Scientist: The target is a winged helix-turn-helix domain-containing protein from Bradyrhizobium: MLRRPRLLAPSVLSLGNVELHLGSNEAVVADTKILLRRREALILGALLMRRDRVITRAALIEEIYGFDDEIESNTLEAQVSRLRKKLLELGGDVEIRSMRGIGYILRLAPPR

The starting minibinder is: SIEEIILKFFRLVRAGDAEGLRKFVKRLKSGSPEGREMIYRFQAKALRKYRELRAAKKKNEALIKGLEKALKVFAEVLQ

Colleague: Every structure and binding outcome here is computed, not measured.

Scientist: How does the binder fare with Glu3Lys + Phe9Glu + Phe10Tyr + Arg41Phe?

Colleague: It ranks far worse than the start, our reference, and has no reliable pose. Originally, binder Glu3 and Arg41 form salt bridges with target Arg57 and Glu62, while both phenylalanines touch target Phe67. Removing those charge pairs may hurt, but no edit is isolated.

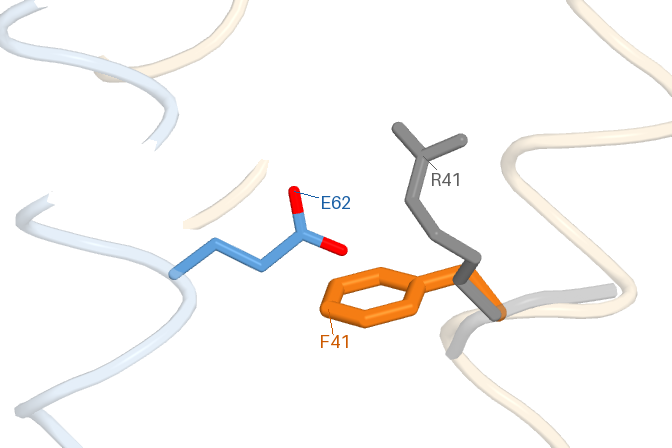
Arg41Phe overlaid on the reference pose by target Glu62, with the old side chain gray, the new orange and target residues blue. Throughout, dashed lines are the polar contacts of just the one model drawn; a bond that most other predictions lack is treated as absent in the text.

Scientist: What about Ile2Met + Lys45Asn + Ala46Tyr + Leu63Phe?

Colleague: Predicted binding is far weaker, and the placement is uncertain. In the reference, binder Ile2 meets target Ala58, while Lys45, Leu63 and, marginally, Ala46 of the binder border target Phe67. Larger rings might crowd that pocket.

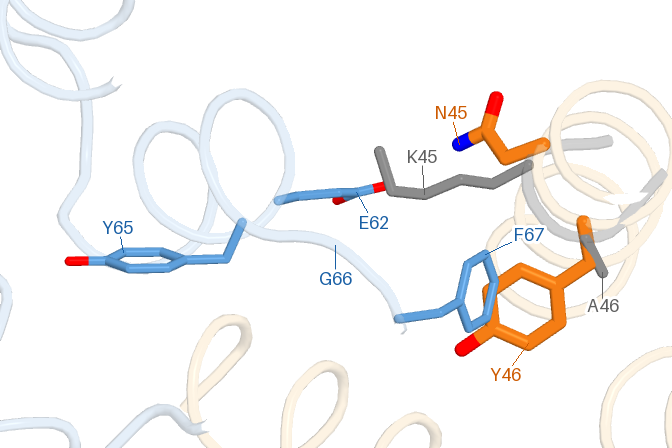
Lys45Asn + Ala46Tyr on the reference pose, with target Glu62, Tyr65, Gly66 and Phe67.

Scientist: And Ile6Val + Leu7Ile + Lys49Arg + Leu67His?

Colleague: That mutant comes out behind, with no dependable pose. Binder Ile6 normally rests on the target helix, Leu7 against target Ile71, and Lys49 and Leu67 against target Phe67. Polar histidine beside that ring is one possible cause.

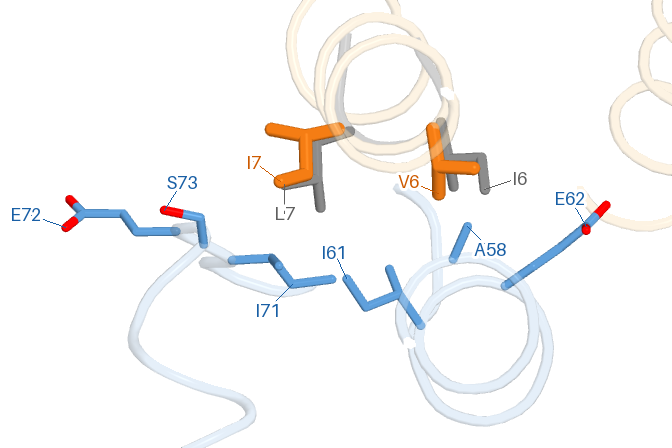
Ile6Val + Leu7Ile near target Ala58, Ile61, Glu62 and Ile71.

Scientist: What does Val73Ile do?

Colleague: It ranks about the same, so the reference stays. Neither side chain at this site in binder helix 4 keeps contact with the target.

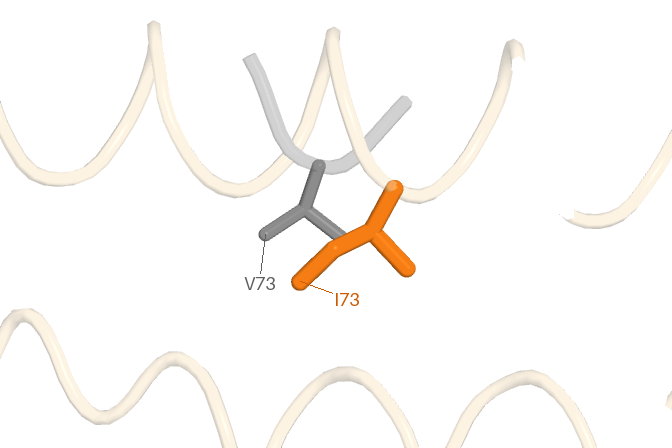
Val73Ile, with no target residue close enough to draw.

Scientist: And Arg11Asn?

Colleague: The prediction is essentially unchanged, and the edit is dropped. Arginine only grazes target Ile71, whereas asparagine settles against it, and binder Arg14 gains a hydrogen bond to the backbone of target Phe67. These additions bring no evident advantage.

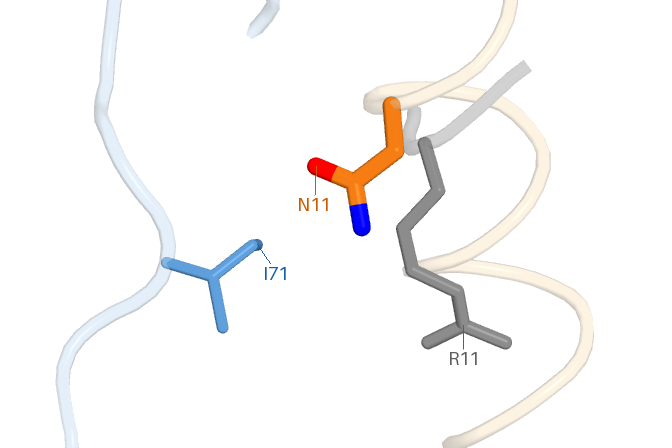
Arg11Asn beside target Ile71.

Scientist: What happens with Phe9Ile?

Colleague: It is predicted to strengthen binding greatly and becomes the reference. Position 9 actually loses its contact with target Phe67, as does binder Arg14. However, binder Phe10 now reaches target Ile71, binder Phe42 meets target Phe67, and binder Lys45 hydrogen-bonds to the backbone of target Tyr65. Removing a bulky ring may let its neighbors fit the target loop better.

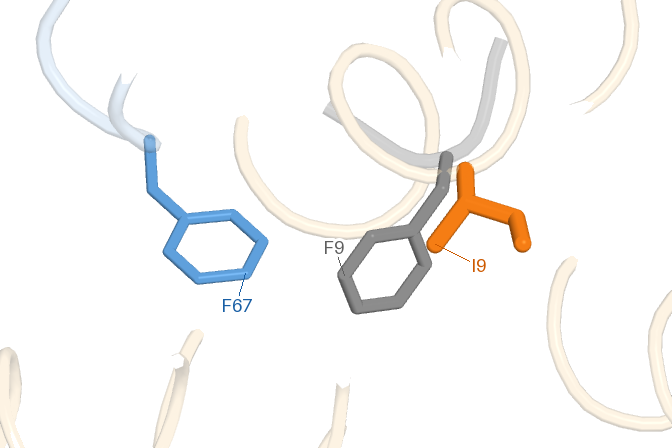
Phe9Ile with target Phe67.

Scientist: How about Leu67Phe in the binder?

Colleague: It is far inferior by the score. The new ring still touches target Phe67, but binder Leu63 loses target Phe67 and Asp68, and the bond to target Tyr65 disappears. Although binder Leu7 gains contact with that tyrosine, the ring seems to disturb a pocket that leucine suits.

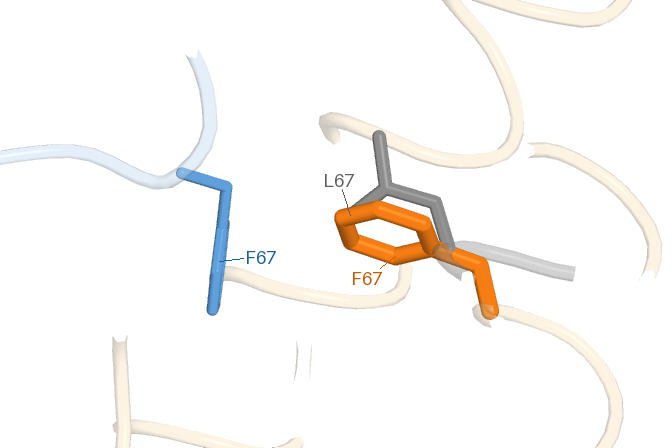
Binder Leu67Phe beside target Phe67.

Scientist: What of Glu4Lys + Leu7Ile?

Colleague: This pair comes out ahead in the prediction and is carried forward. Binder Ile7 keeps leucine's contact with target Ile71 and adds target Ser73, while binder Arg11 gains a hydrogen bond to the backbone of target Ile71. Position 4 has no lasting contact either way. The branched isoleucine may fit better, though the charge reversal could also contribute.

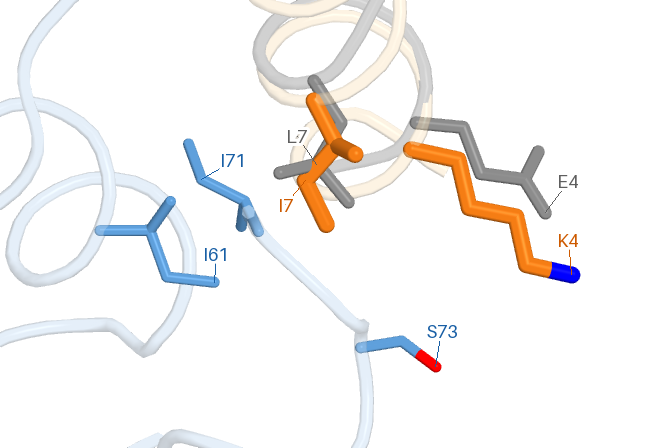
Glu4Lys + Leu7Ile with target Ile61, Ile71 and Ser73.

Scientist: And Lys49Arg + Leu63Pro?

Colleague: It ranks roughly level and is not kept. Arginine preserves the salt bridge to target Asp68 but loses lysine's packing, and proline gives up most of leucine's contact with target Phe67 and Asp68. Binder Phe10 gains target Glu62, perhaps compensating.

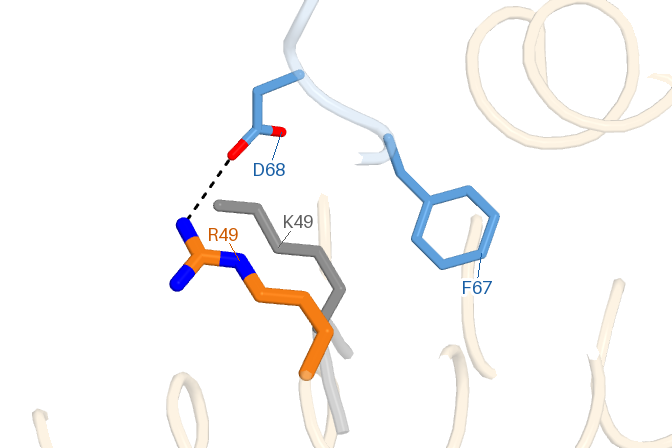
Lys49Arg near target Phe67 and Asp68.

Scientist: Where does Ile2Leu + Lys45Trp land?

Colleague: Far behind in the prediction, without a trustworthy pose. In the reference, binder Ile2 touches target Ala58, and binder Lys45 hydrogen-bonds to the backbone of target Glu62 and Tyr65. A bulky indole probably cannot replace an amine that reaches both carbonyls, although the edits are not separated.

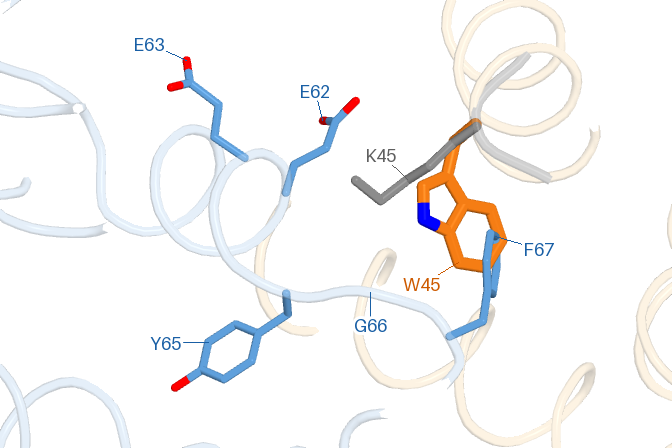
Lys45Trp on the reference pose, with target Glu62, Tyr65 and Phe67.

Scientist: What about Glu3Tyr alone?

Colleague: Predicted binding is weaker. Tyrosine lies against target Arg57 and Ile61 and hydrogen-bonds to the backbone of target Ser73, but the salt bridge to that arginine is gone. Binder Arg41 also stops packing against target Glu62. The charge pair appears to be worth more than the new contacts.

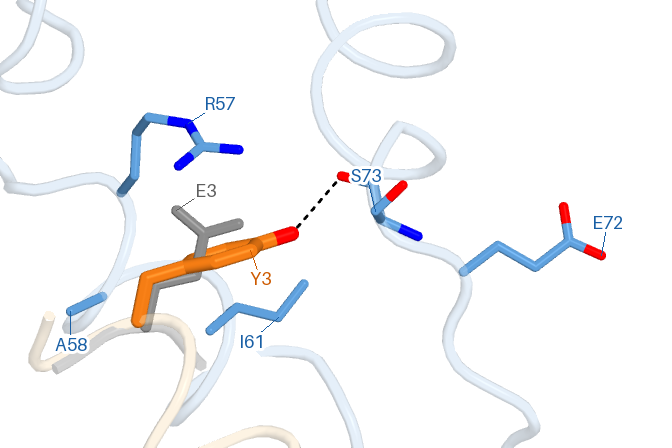
Glu3Tyr among target Arg57, Ile61 and Ser73.

Scientist: And Ile2Asn + Ile6Val + Lys8Arg + Lys49Arg?

Colleague: That mutant is superior by the score and becomes the reference. Binder Asn2 hardly reaches target Ala58, and Val6 trades that alanine for target Ile61 while keeping target Glu62. Binder position 8 stays off the interface, and Arg49 retains target Phe67 and the bridge to target Asp68. Binder Glu3 and Phe10 add packing against target Arg57 and Glu62, respectively. Helix 1 may sit more snugly, but no single edit earns the credit.

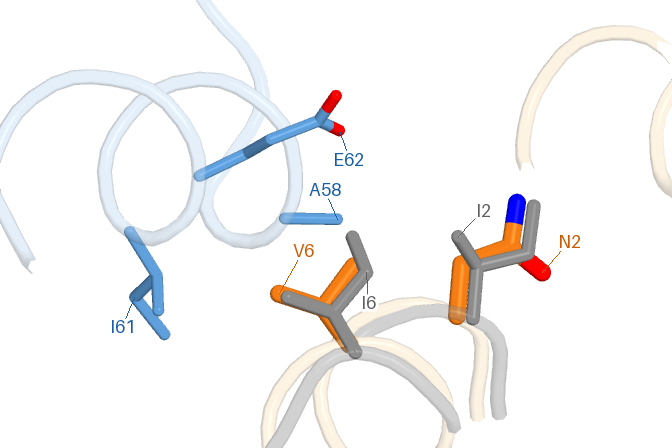
Ile2Asn + Ile6Val by target Ala58, Ile61 and Glu62.

Scientist: How does Arg14Ala + Arg49Leu compare?

Colleague: It ranks far worse and cannot be placed with confidence. These binder arginines form salt bridges with target Glu70 and Asp68, respectively. Neither replacement is charged, which suggests that the acidic loop needs positive partners.

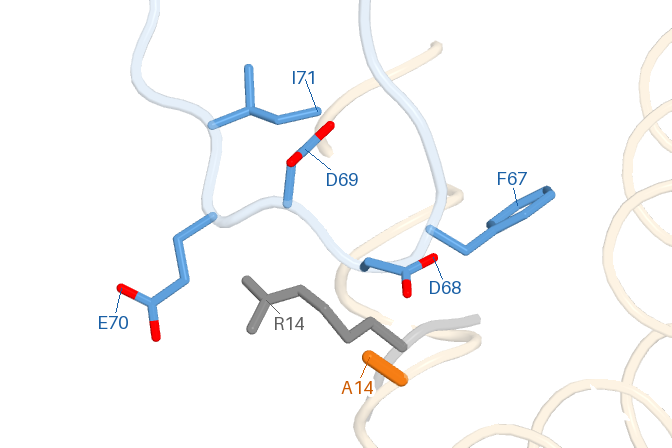
Arg14Ala on the reference pose, beside target Phe67 through Ile71.

Scientist: What does Phe10Ser do?

Colleague: It is predicted to weaken binding sharply, leaving no clear pose. Binder Phe10 spans target Glu62, Tyr65, Gly66, Phe67 and Ile71. Small, polar serine presumably leaves that central surface uncovered.

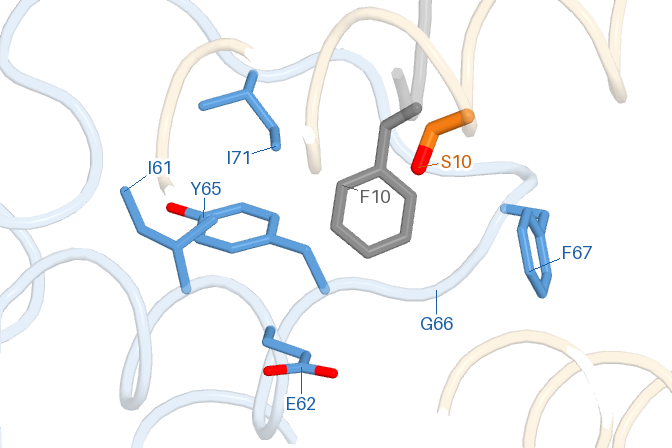
Phe10Ser amid target Glu62, Tyr65, Gly66, Phe67 and Ile71.

Scientist: And Val6His + Phe10Asp + Arg41Lys + Arg49Tyr?

Colleague: This mutant is far inferior by the score, with its pose unresolved. It swaps the central ring for a negative charge near an acidic loop and removes the bridge to target Asp68. Either could hurt, as could changing binder Val6 and Arg41, which both meet target Glu62.

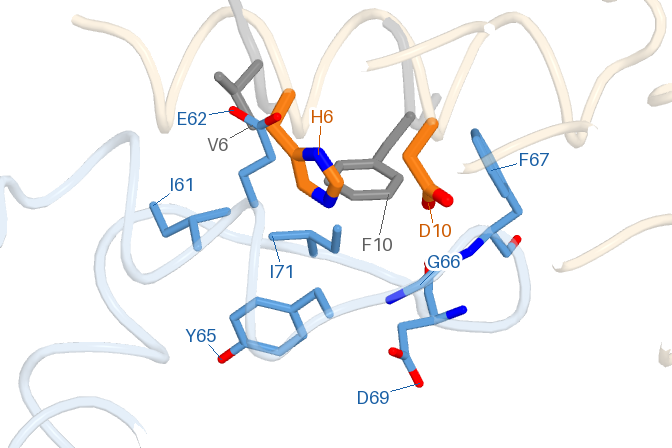
Val6His + Phe10Asp on the reference pose, near target Ile61, Glu62, Tyr65 and Phe67.

Scientist: What about Glu3Tyr + Val6Met + Ile7Val + Arg41Lys?

Colleague: Predicted binding is much weaker, and no convincing pose emerges. Glu3Tyr is already unfavorable on an earlier reference. Resizing the side chains against target Ile61 and shortening the partner of target Glu62 may add to the cost.

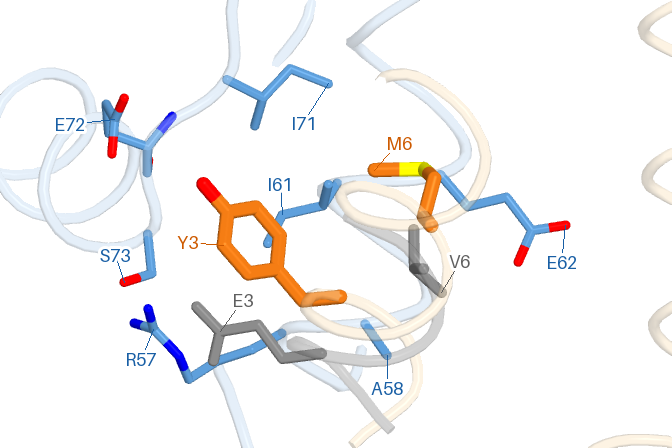
Glu3Tyr + Val6Met on the reference pose, near target Arg57, Ile61 and Glu62.

Scientist: How about Ile7Lys + Arg41Tyr?

Colleague: It comes out far behind in the prediction, and the binder shifts. Position 7 leaves target Ile61 and Ile71 to form a salt bridge with target Glu62, formerly paired with binder Arg41. The tyrosine instead touches target Met49 and hydrogen-bonds to target Glu63. These contacts apparently cannot replace the original hydrophobic fit and charge pairing.

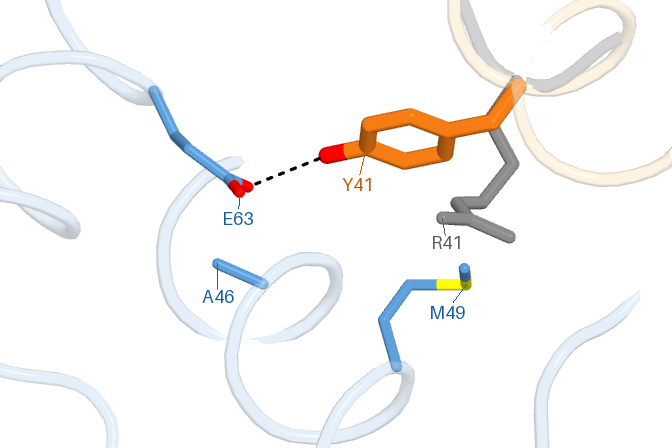
Arg41Tyr with the old binder laid onto the new pose, near target Ala46, Met49 and Glu63.

Scientist: And Lys58Asn + Leu67His?

Colleague: The pair ranks far worse. Binder position 58, in a loop, has no stable contact before or after. Histidine still touches target Phe67, and binder Lys45 gains target Gly66, but binder Val6 and Ile7 lose target Ile61, and the latter also loses target Ile71. A polar ring in the pocket may unsettle helix 1 from a distance, though that edit is not isolated.

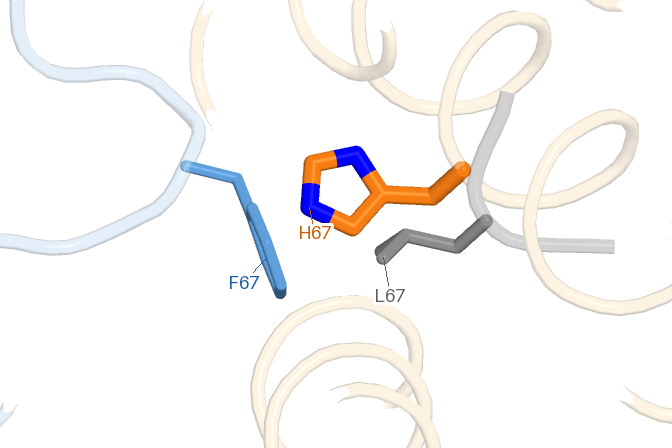
Binder Leu67His beside target Phe67.

Scientist: What happens with Val13Ile + Arg14Leu + Lys45Ser + Leu63Asn?

Colleague: Predicted binding is far weaker, with the placement in doubt. The edits remove the side chains that bond to target Glu70 and the backbone of target Glu62 and Tyr65. They also alter binder Val13 and Leu63 around target Phe67, so several losses probably combine.

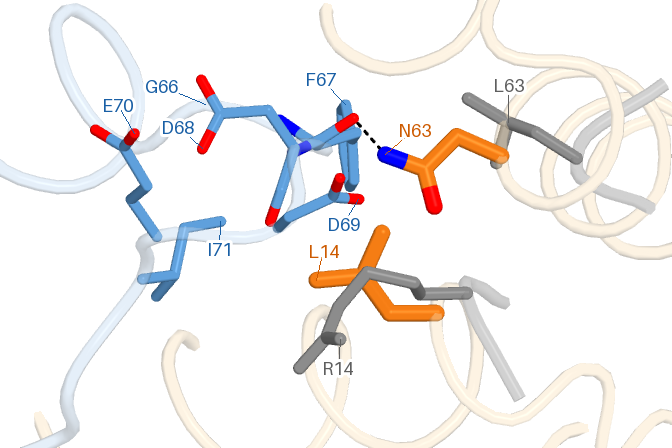
Arg14Leu + Leu63Asn along target Gly66 through Ile71.

Scientist: Which design is best overall?

Colleague: The one carrying Ile2Asn + Glu4Lys + Ile6Val + Leu7Ile + Lys8Arg + Phe9Ile + Lys49Arg. It ranks far better than the start and has a confidently predicted interface: SNEKIVIRIFRLVRAGDAEGLRKFVKRLKSGSPEGREMIYRFQAKALRRYRELRAAKKKNEALIKGLEKALKVFAEVLQ

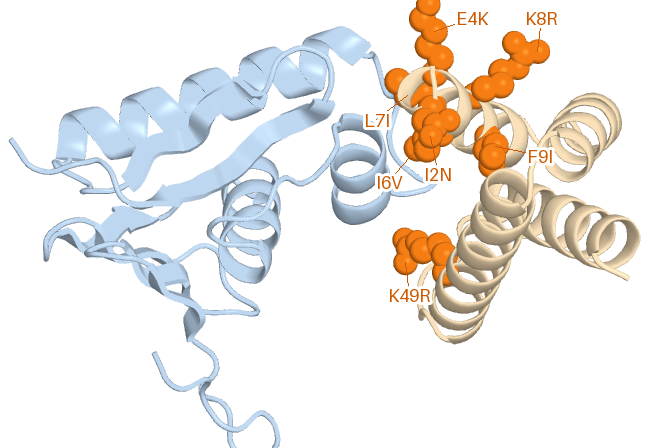
The final complex, with the target pale blue, the binder pale orange and changed side chains as orange spheres.

Scientist: So what does this target want from a binder?

Colleague: The predictions favor a pocket around target Phe67, lined by binder Phe10, Val13, Phe42, Ala46, Leu63 and Leu67. Single edits support a large ring at position 10, but isoleucine at 9 and leucine at 67 over phenylalanine. Branched hydrophobic residues at binder positions 6 and 7 suit the patch around target Ile61 and Ile71.

Around that core, they favor complementary charges: binder Glu3, Arg14, Arg41 and Arg49 facing target Arg57, Glu70, Glu62 and Asp68, respectively, with binder Lys45 bonding to the target backbone. Apart from Glu3, that evidence comes from combined edits. They disfavor losing those partners, putting polar residues at the hydrophobic center, or adding bulky rings around target Phe67.